Biochemist: What is the target, and where is the site?

Structural biologist: It is a peptidoglycan-binding protein from Kribbella, possibly just one domain. The site consists mostly of strands and loops, with a short stretch of helix.

Biochemist: The target sequence is: MRITRKAAAAALAITALGSALTVAGPANAATPTAATPNCTKLKSTNLGNGWFLNTPGYDAPAGKSSFGCYLELGDRNTAVLWLQKTIAYCYDDGDIVEDGIYGTLTREKVKAVQRHGGVQPTGIYGPLTRKSMQWRLYNVNTKRYSELCYKVR

The starting minibinder, our first template, is: DFKKKMKESLSGLSIIFKEEGEEELLEIGKKSINPEDFKKFLKEAKTKDNKEIKELFKKFFLKKK

Folding the sequences together gives this model.
């Protein structure tokens, strides 16, 4: 398993005497790992009254959250597109390009959104970023997106 | 039609008011809504988080005498 670049910086290792050069990094409980799946599509949460929350997700095994996934530089899919559209609308971002490609501009904007939400600004979208963000809801009865953006708990 | 959009927006707001048992405040505020003030509210609330949206709603529609 590869430790992501971001995770290694948070806790400086106590140097173990007699070891080869070793960094005793923190436990990787809150940080994405290389084994964490990529978000490949949108997954829906039913909020009632016809309202659905659609956010990046994947086809998770039984018992695992469909939202335990990541988007990062180089990803290209519908989940990236919705993330970009969400940033454009809910964060009044006129500069982001809504092309479904997680390029350097998208990474830069995700960092800004993370800073706004009090999450470490890695530029890597993950479950903590999802929870910290505000999203438009979709109503299946009216076939319209919400005017307001909501943080879903 | 803005009337339908207003009804739909109130339906969406009920989600965040329900989260903390504040549905009654939403129902009370609904009785004080006019279209012009609700339009202003939507514009101001667009970029706010759930707590701020609820506080703004109360300011617009519950604190008026």
């Amino acid at each position: 398993m590869r430790i992501t670049r971001k995770a290694a910086a948070a806790a400086l290792a106590i140097t173990a005497l007699g070891s080869a050069l070793t960094v005793a990094g923190p436990a990787n409980a809150a940080t994405p790992t290389a084994a964490t799946p990529n978000c490949t599509k949108l997954k829906s949460t039913n909020l009632g009254n016809g309202w659905f929350l659609n956010t990046p997700g994947y086809d998770a095994p039984a018992g695992k959250s469909s939202f335990g996934c990541y988007l990062e530089l180089g990803d290209r899919n519908t989940a990236v597109l919705w993330l970009q559209k969400t940033i454009a609308y809910c964060y009044d971002d006129g500069d982001i390009v809504e092309d479904g490609i997680y390029g350097t501009l998208t990474r830069e904007k995700v960092k800004a959104v993370q800073r706004h939400g009090g999450v470490q600004p890695t530029g890597i979208y993950g479950p903590l970023t999802r929870k910290s963000m505000q999203w438009r809801l979709y109503n299946v009865n009216t076939k319209r997106y919400s005017e307001l953006c909501y943080k879903v708990r | 039609d803005f009337k339908k959009k207003m009804k739909e927006s109130l339906s969406g707001l009920s989600i965040i008011f329900k989260e903390e048992g504040e549905e009654e405040l939403l129902e009370i505020g609904k009785k004080s809504i006019n279209p012009e003030d609700f339009k202003k509210f939507l514009k101001e609330a667009k970029t706010k988080d759930n707590k701020e949206i609820k506080e703004l709603f109360k300011k617009f529609f519950l604190k008026k005498k």

How do they meet?

Structural biologist: Every structure and binding outcome here is computed, not measured. The binder's first helix lies against the target's Leu47, Trp51, Arg144 and Tyr150. Its third and fourth helices and their connecting loop reach Tyr89, Asp92, Gln134, Leu148 and Lys151.

Biochemist: What does a candidate with lysine 4 to glutamate and glutamate 8 to aspartate do?

Structural biologist: Predicted binding is stronger, and this becomes the template. In helix one, Lys4 only grazes the target's Arg144, whereas Glu4 forms a salt bridge. Asp8 keeps its own bridge there but releases the target's Trp51 and Thr142, and the binder's Lys5 loses its bridge to Glu147. Replacing charge repulsion with attraction plausibly outweighs those losses.

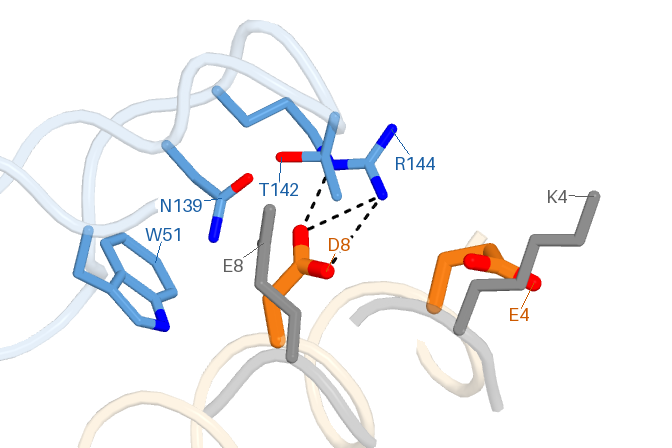
Lysine 4 to glutamate and glutamate 8 to aspartate near Trp51 and Arg144, with old side chains gray, new ones orange and target residues blue. Each close-up shows one of several predicted models, with close polar atoms joined by dashes; a bond that most other predictions lack is treated as absent in the text.

Biochemist: Lysine 46 to arginine in helix three, with lysine 48 to glutamate in the following loop?

Structural biologist: That is expected to be a weaker binder. Arg46 preserves lysine's contacts with the target's Tyr89 and Asp92, and position 48 keeps its backbone hydrogen bond to Gln134. The contacts don't explain the decline.

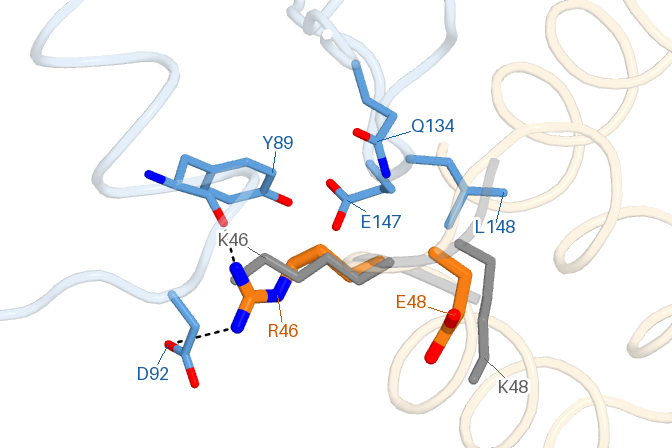
Lysine 46 to arginine and lysine 48 to glutamate near Tyr89, Asp92 and Gln134.

Biochemist: And lysine 46 to arginine with glutamate 22 to leucine?

Structural biologist: Predicted binding is again weaker. Position 22, in helix two, stays off the target. Arg46 loses the hydrogen bond to the target's Tyr89 backbone, which may matter, while the binder's Ile53 shifts from Tyr150 to Leu148.

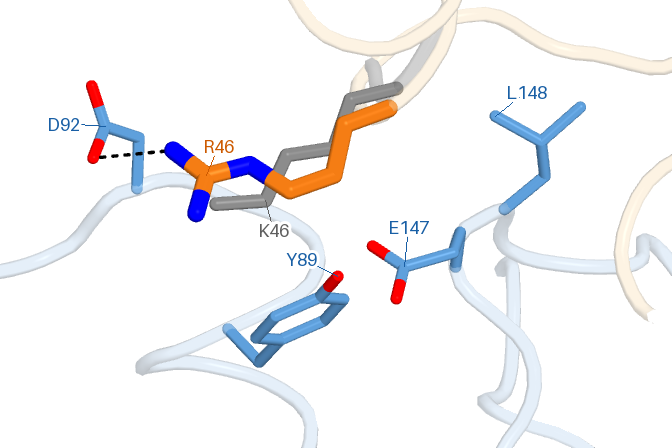
Lysine 46 to arginine beside Tyr89 and Asp92.

Biochemist: What about glycine 12 to alanine, leucine 42 to valine and asparagine 50 to methionine?

Structural biologist: Much weaker binding is predicted. Ala12 gains packing on the target's Trp51 and Tyr150, and Val42 retains Leu148. But in helix four, methionine cannot reproduce Asn50's hydrogen bond to the target's Lys151 backbone, making it the likeliest cause.

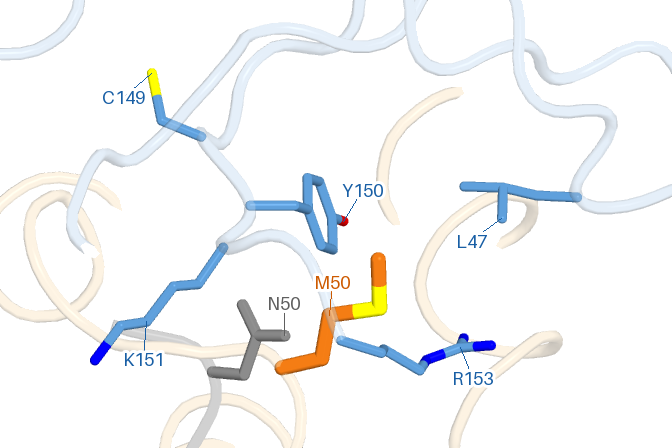
Asparagine 50 to methionine near Tyr150, Lys151 and Arg153.

Biochemist: Serine 9 to threonine, lysine 46 to arginine and aspartate 49 to asparagine?

Structural biologist: This is expected to be a stronger binder, and all three mutations enter the template. Ser9 hardly reaches the target, but threonine, a methyl larger, packs against Leu148. Loop residue 49 moves from the target's Lys151 to Gln134. Arg46 keeps lysine's contacts and also appears in weaker candidates, so its companions probably supply the gain.

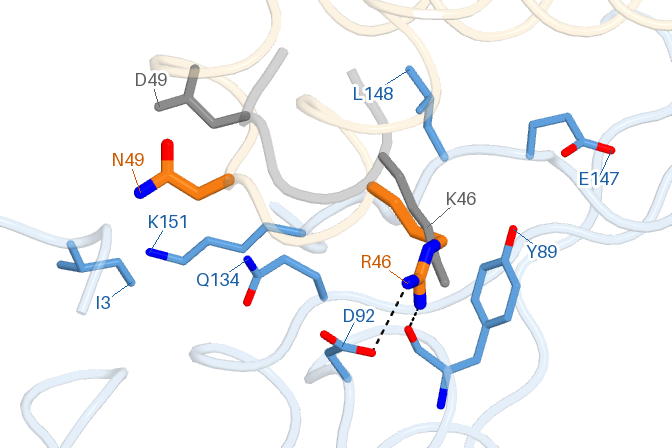
Lysine 46 to arginine and aspartate 49 to asparagine near Asp92, Gln134 and Lys151.

Biochemist: Leucine 13 to tyrosine with asparagine 50 to serine?

Structural biologist: Predicted binding is far weaker, with no reliable placement on the target. Tyrosine may crowd the target's Leu148 and Tyr150, which Leu13 merely brushes, and serine may be too short to reach the Lys151 backbone.

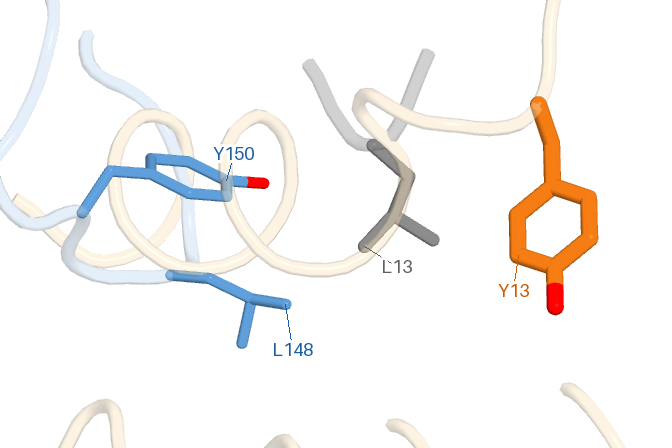
Leucine 13 to tyrosine near Leu148 and Tyr150, overlaid on the template's pose.

Biochemist: Arginine 46 to phenylalanine and asparagine 49 to leucine?

Structural biologist: Expect a much weaker binder, whose position is uncertain. Phenylalanine cannot form Arg46's salt bridge with the target's Asp92, and leucine puts a hydrophobic group beside polar Gln134. Either could be responsible.

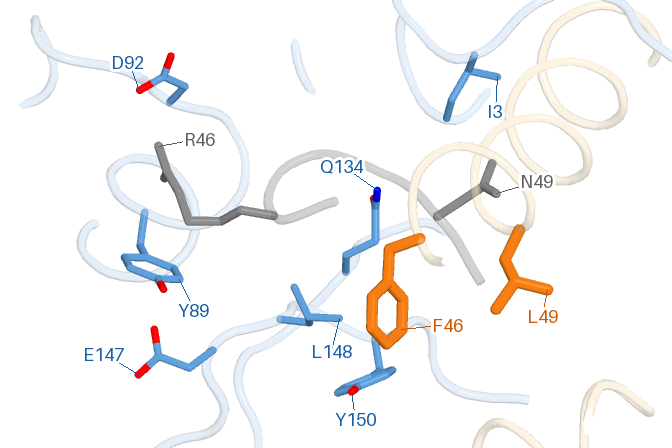
Arginine 46 to phenylalanine and asparagine 49 to leucine near Asp92 and Gln134, overlaid on the template's pose.

Biochemist: How about isoleucine 16 to valine and isoleucine 53 to glutamate?

Structural biologist: Binding is predicted to be far weaker, and the pose is unreliable. Both isoleucines, from helices one and four, rest on the target's Tyr150. Shortening one and charging the other probably spoils that hydrophobic cover.

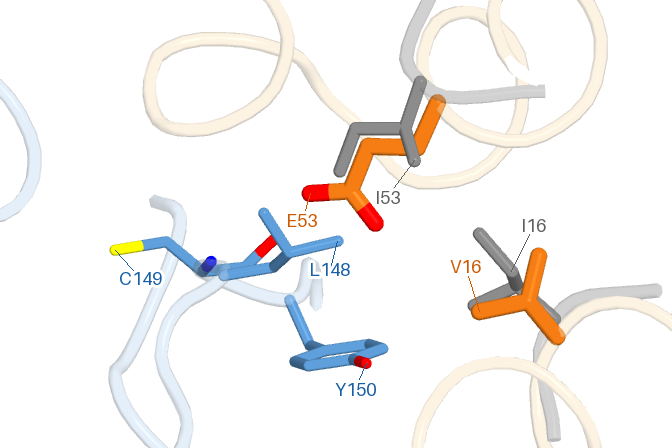
Isoleucine 16 to valine and isoleucine 53 to glutamate near Leu148 and Tyr150.

Biochemist: Lysine 5 to asparagine, serine 14 to tyrosine and glutamate 52 to tyrosine?

Structural biologist: Predicted binding weakens sharply, leaving no trustworthy complex. In the template, Lys5 lies against the target's Glu147, Ser14 grazes the target's Asn49, and Glu52 makes no lasting contact. Lost positive charge or added bulk might be at fault.

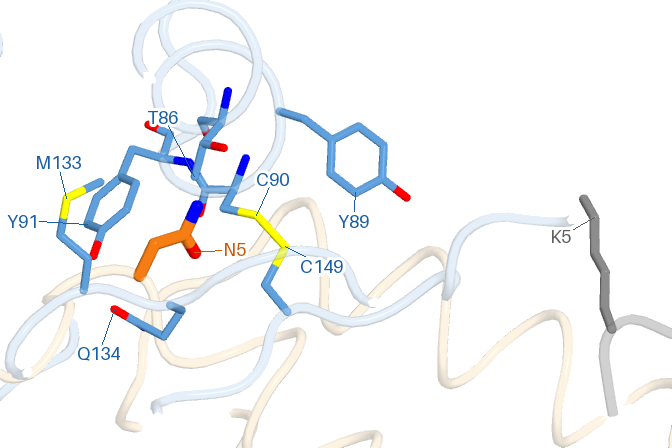
Lysine 5 to asparagine, overlaid on the template's pose, with Tyr89, Cys90 and Gln134 drawn.

Biochemist: Glutamate 4 to phenylalanine with glutamate 52 to arginine?

Structural biologist: A far weaker binder is expected, without a dependable pose. Phenylalanine forfeits the salt bridge to the target's Arg144, a plausible cause, though reversing the charge at 52 could contribute.

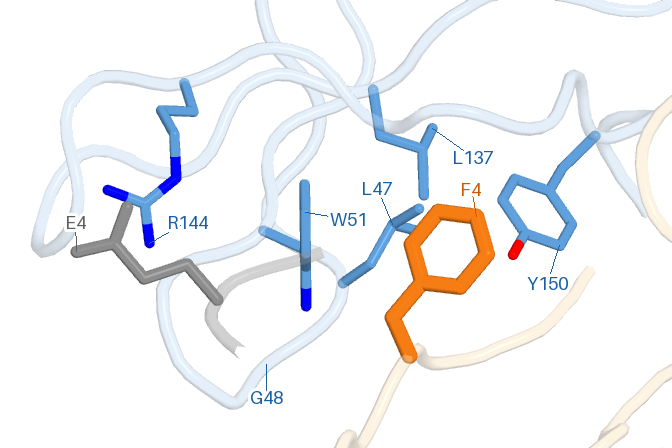
Glutamate 4 to phenylalanine, overlaid on the template's pose, with Trp51 and Arg144 drawn.

Biochemist: Phenylalanine 41 to valine and arginine 46 to isoleucine, both in helix three?

Structural biologist: Predicted binding is much weaker, and the placement doubtful. Valine offers less surface than Phe41 to the target's Leu148, and isoleucine, like phenylalanine at 46, cannot pair with Asp92.

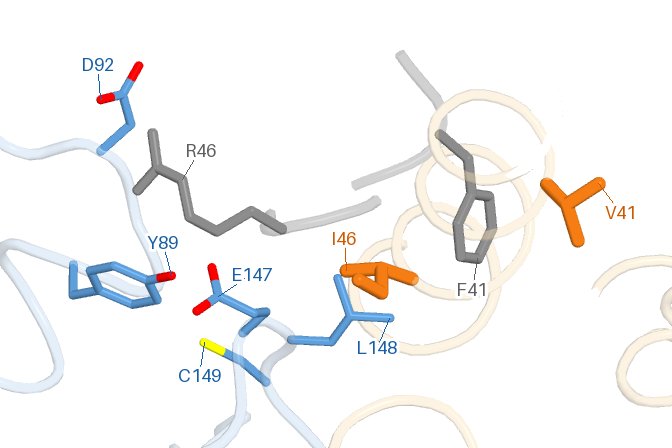
Phenylalanine 41 to valine and arginine 46 to isoleucine near Asp92 and Leu148, overlaid on the template's pose.

Biochemist: Leucine 13 to tyrosine with isoleucine 53 to leucine?

Structural biologist: This too is expected to bind far more weakly, with no settled pose. Tyr13 now features in two such candidates, suggesting it is too bulky, although leucine's different branching at 53 might also fit the target's Tyr150 poorly.

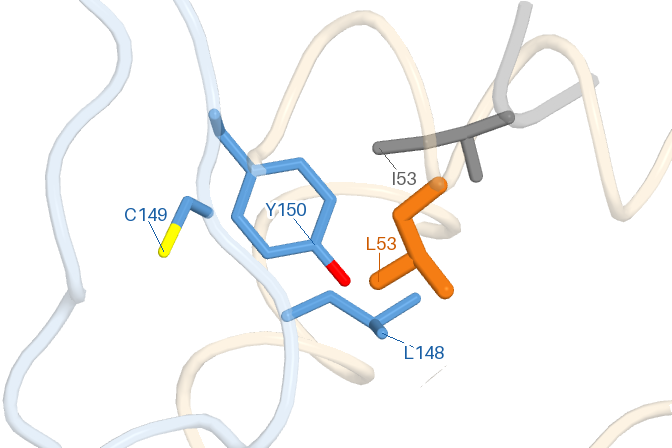
Isoleucine 53 to leucine near Leu148 and Tyr150, overlaid on the template's pose.

Biochemist: Isoleucine 15 to glutamate and phenylalanine 41 to tyrosine?

Structural biologist: The prediction is much weaker binding. Tyr41 still contacts the target's Leu148. Position 15, in helix one, abandons Leu47 and Trp51 for a salt bridge with Arg153, apparently a poor exchange for hydrophobic packing.

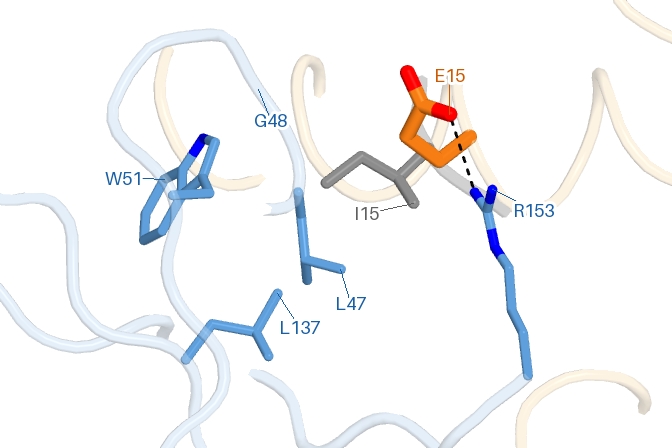
Isoleucine 15 to glutamate with Leu47, Trp51 and Arg153.

Biochemist: Glycine 12 to valine with glutamate 55 to lysine?

Structural biologist: Predicted binding is stronger, giving a new template. Gly12 scarcely meets the target, whereas valine nestles against Trp51, Leu137 and Leu148, probably filling a hydrophobic gap. The binder's Leu13 gains Leu148 and Glu19 gains Tyr150, while Phe41, Leu42 and Ala45 release Leu148. Position 55, in helix four, has no stable contact either way.

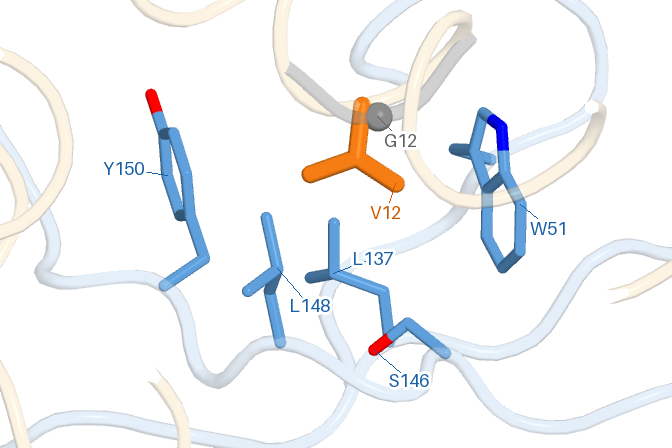
Glycine 12 to valine among Trp51, Leu137 and Leu148.

Biochemist: Glutamate 22 to leucine, serine 32 to lysine and lysine 64 to isoleucine?

Structural biologist: Predicted binding is about the same, so the template stays. These positions, in helix two and the tail, make no lasting target contact before or after.

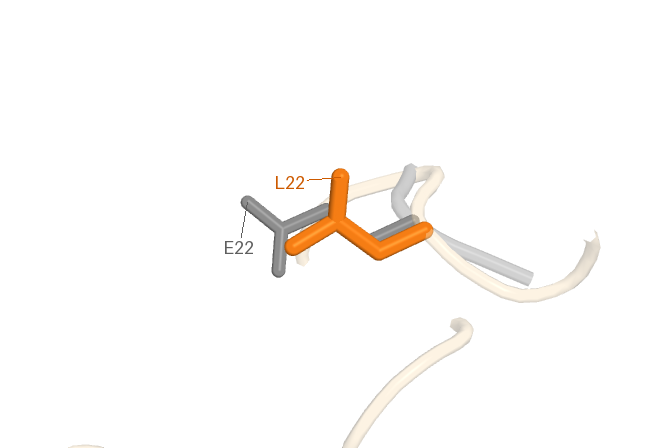
Glutamate 22 to leucine, with no target residue near enough to draw.

Biochemist: Threonine 9 to arginine with asparagine 49 to leucine?

Structural biologist: That should be a far weaker binder, by prediction, and its pose is unresolved. Arginine brings bulk and charge where Thr9 meets the target's Leu148, and leucine again replaces an amide beside Gln134 and Lys151. Both look ill-suited.

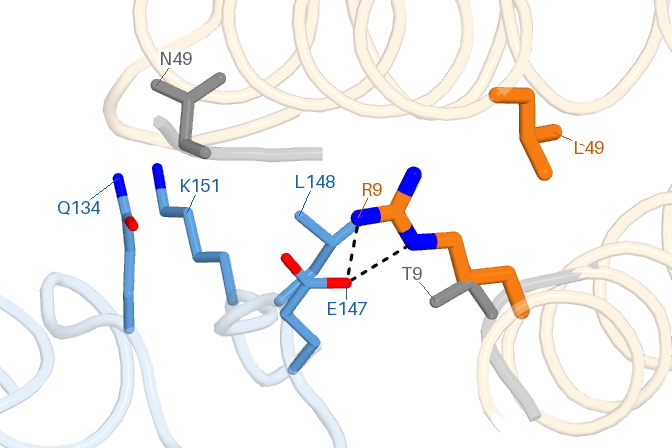
Threonine 9 to arginine and asparagine 49 to leucine near Gln134, Leu148 and Lys151, overlaid on the template's pose.

Biochemist: Serine 14 to alanine, glutamate 22 to leucine and leucine 25 to glutamate?

Structural biologist: Expected binding hardly changes, and none is kept. Position 14 gives up only a glancing touch on the target's Asn49, and the helix two positions remain clear. The binder's Ser11 loses packing on Trp51 at no evident cost.

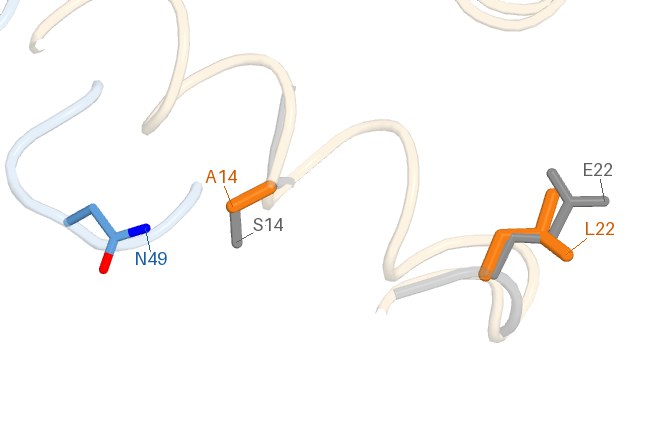
Serine 14 to alanine and glutamate 22 to leucine, with the target's Asn49.

Biochemist: Proline 35 to glutamate, lysine 58 to methionine and lysine 65 to asparagine?

Structural biologist: Predicted binding is essentially unchanged, as is the template. These sites, in helix three, helix four and the tail, stay off the interface. The binder's Glu19 loses its salt bridge to Arg153, which therefore seems dispensable.

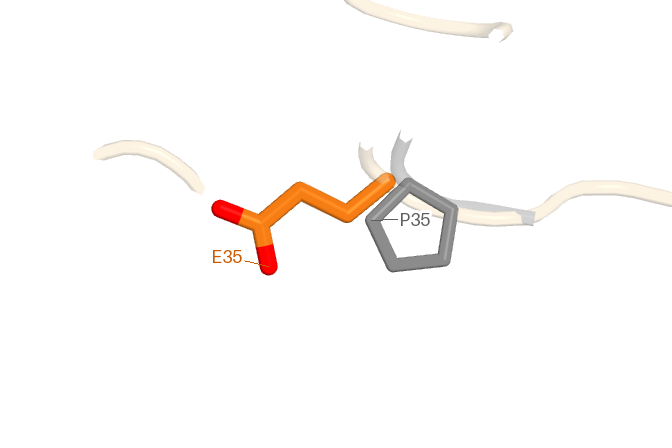
Proline 35 to glutamate, with no target residue close enough to show.

Biochemist: Which design is best overall?

Structural biologist: The template carrying Glu4, Asp8, Thr9, Val12, Arg46, Asn49 and Lys55 is expected to be a far stronger binder than the start, with a confidently predicted interface. Its sequence is: DFKEKMKDTLSVLSIIFKEEGEEELLEIGKKSINPEDFKKFLKEARTKNNKEIKKLFKKFFLKKK

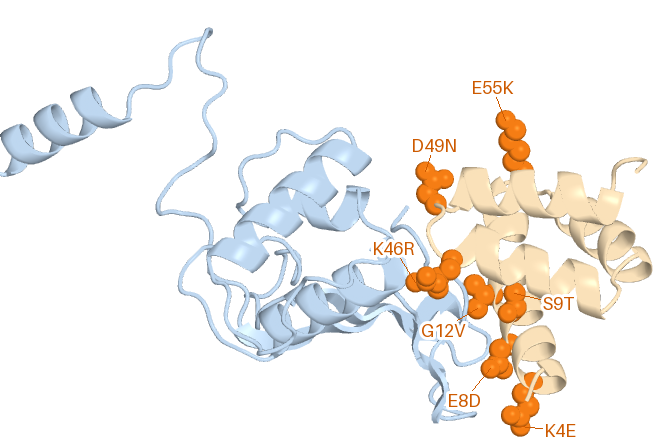
The final complex, with target pale blue, binder pale orange and side chains that differ from the start as orange spheres.

Biochemist: So what does this target want?

Structural biologist: Mutations always come in groups here, so individual roles are inferred. The predictions favor a snug hydrophobic center: the binder's Thr9, Val12, Leu13, Ile15, Ile16 and Ile53 covering the target's Leu47, Trp51, Leu137, Leu148 and Tyr150. Around it they favor acids at 4 and 8 facing Arg144, a long positive side chain at 46 for Asp92 and Tyr89, and asparagines at 49 and 50 for Gln134 and the Lys151 backbone. They disfavor tyrosine at 13, charges at 9, 15 or 53, and hydrophobic replacements at 4, 46, 49 or 50.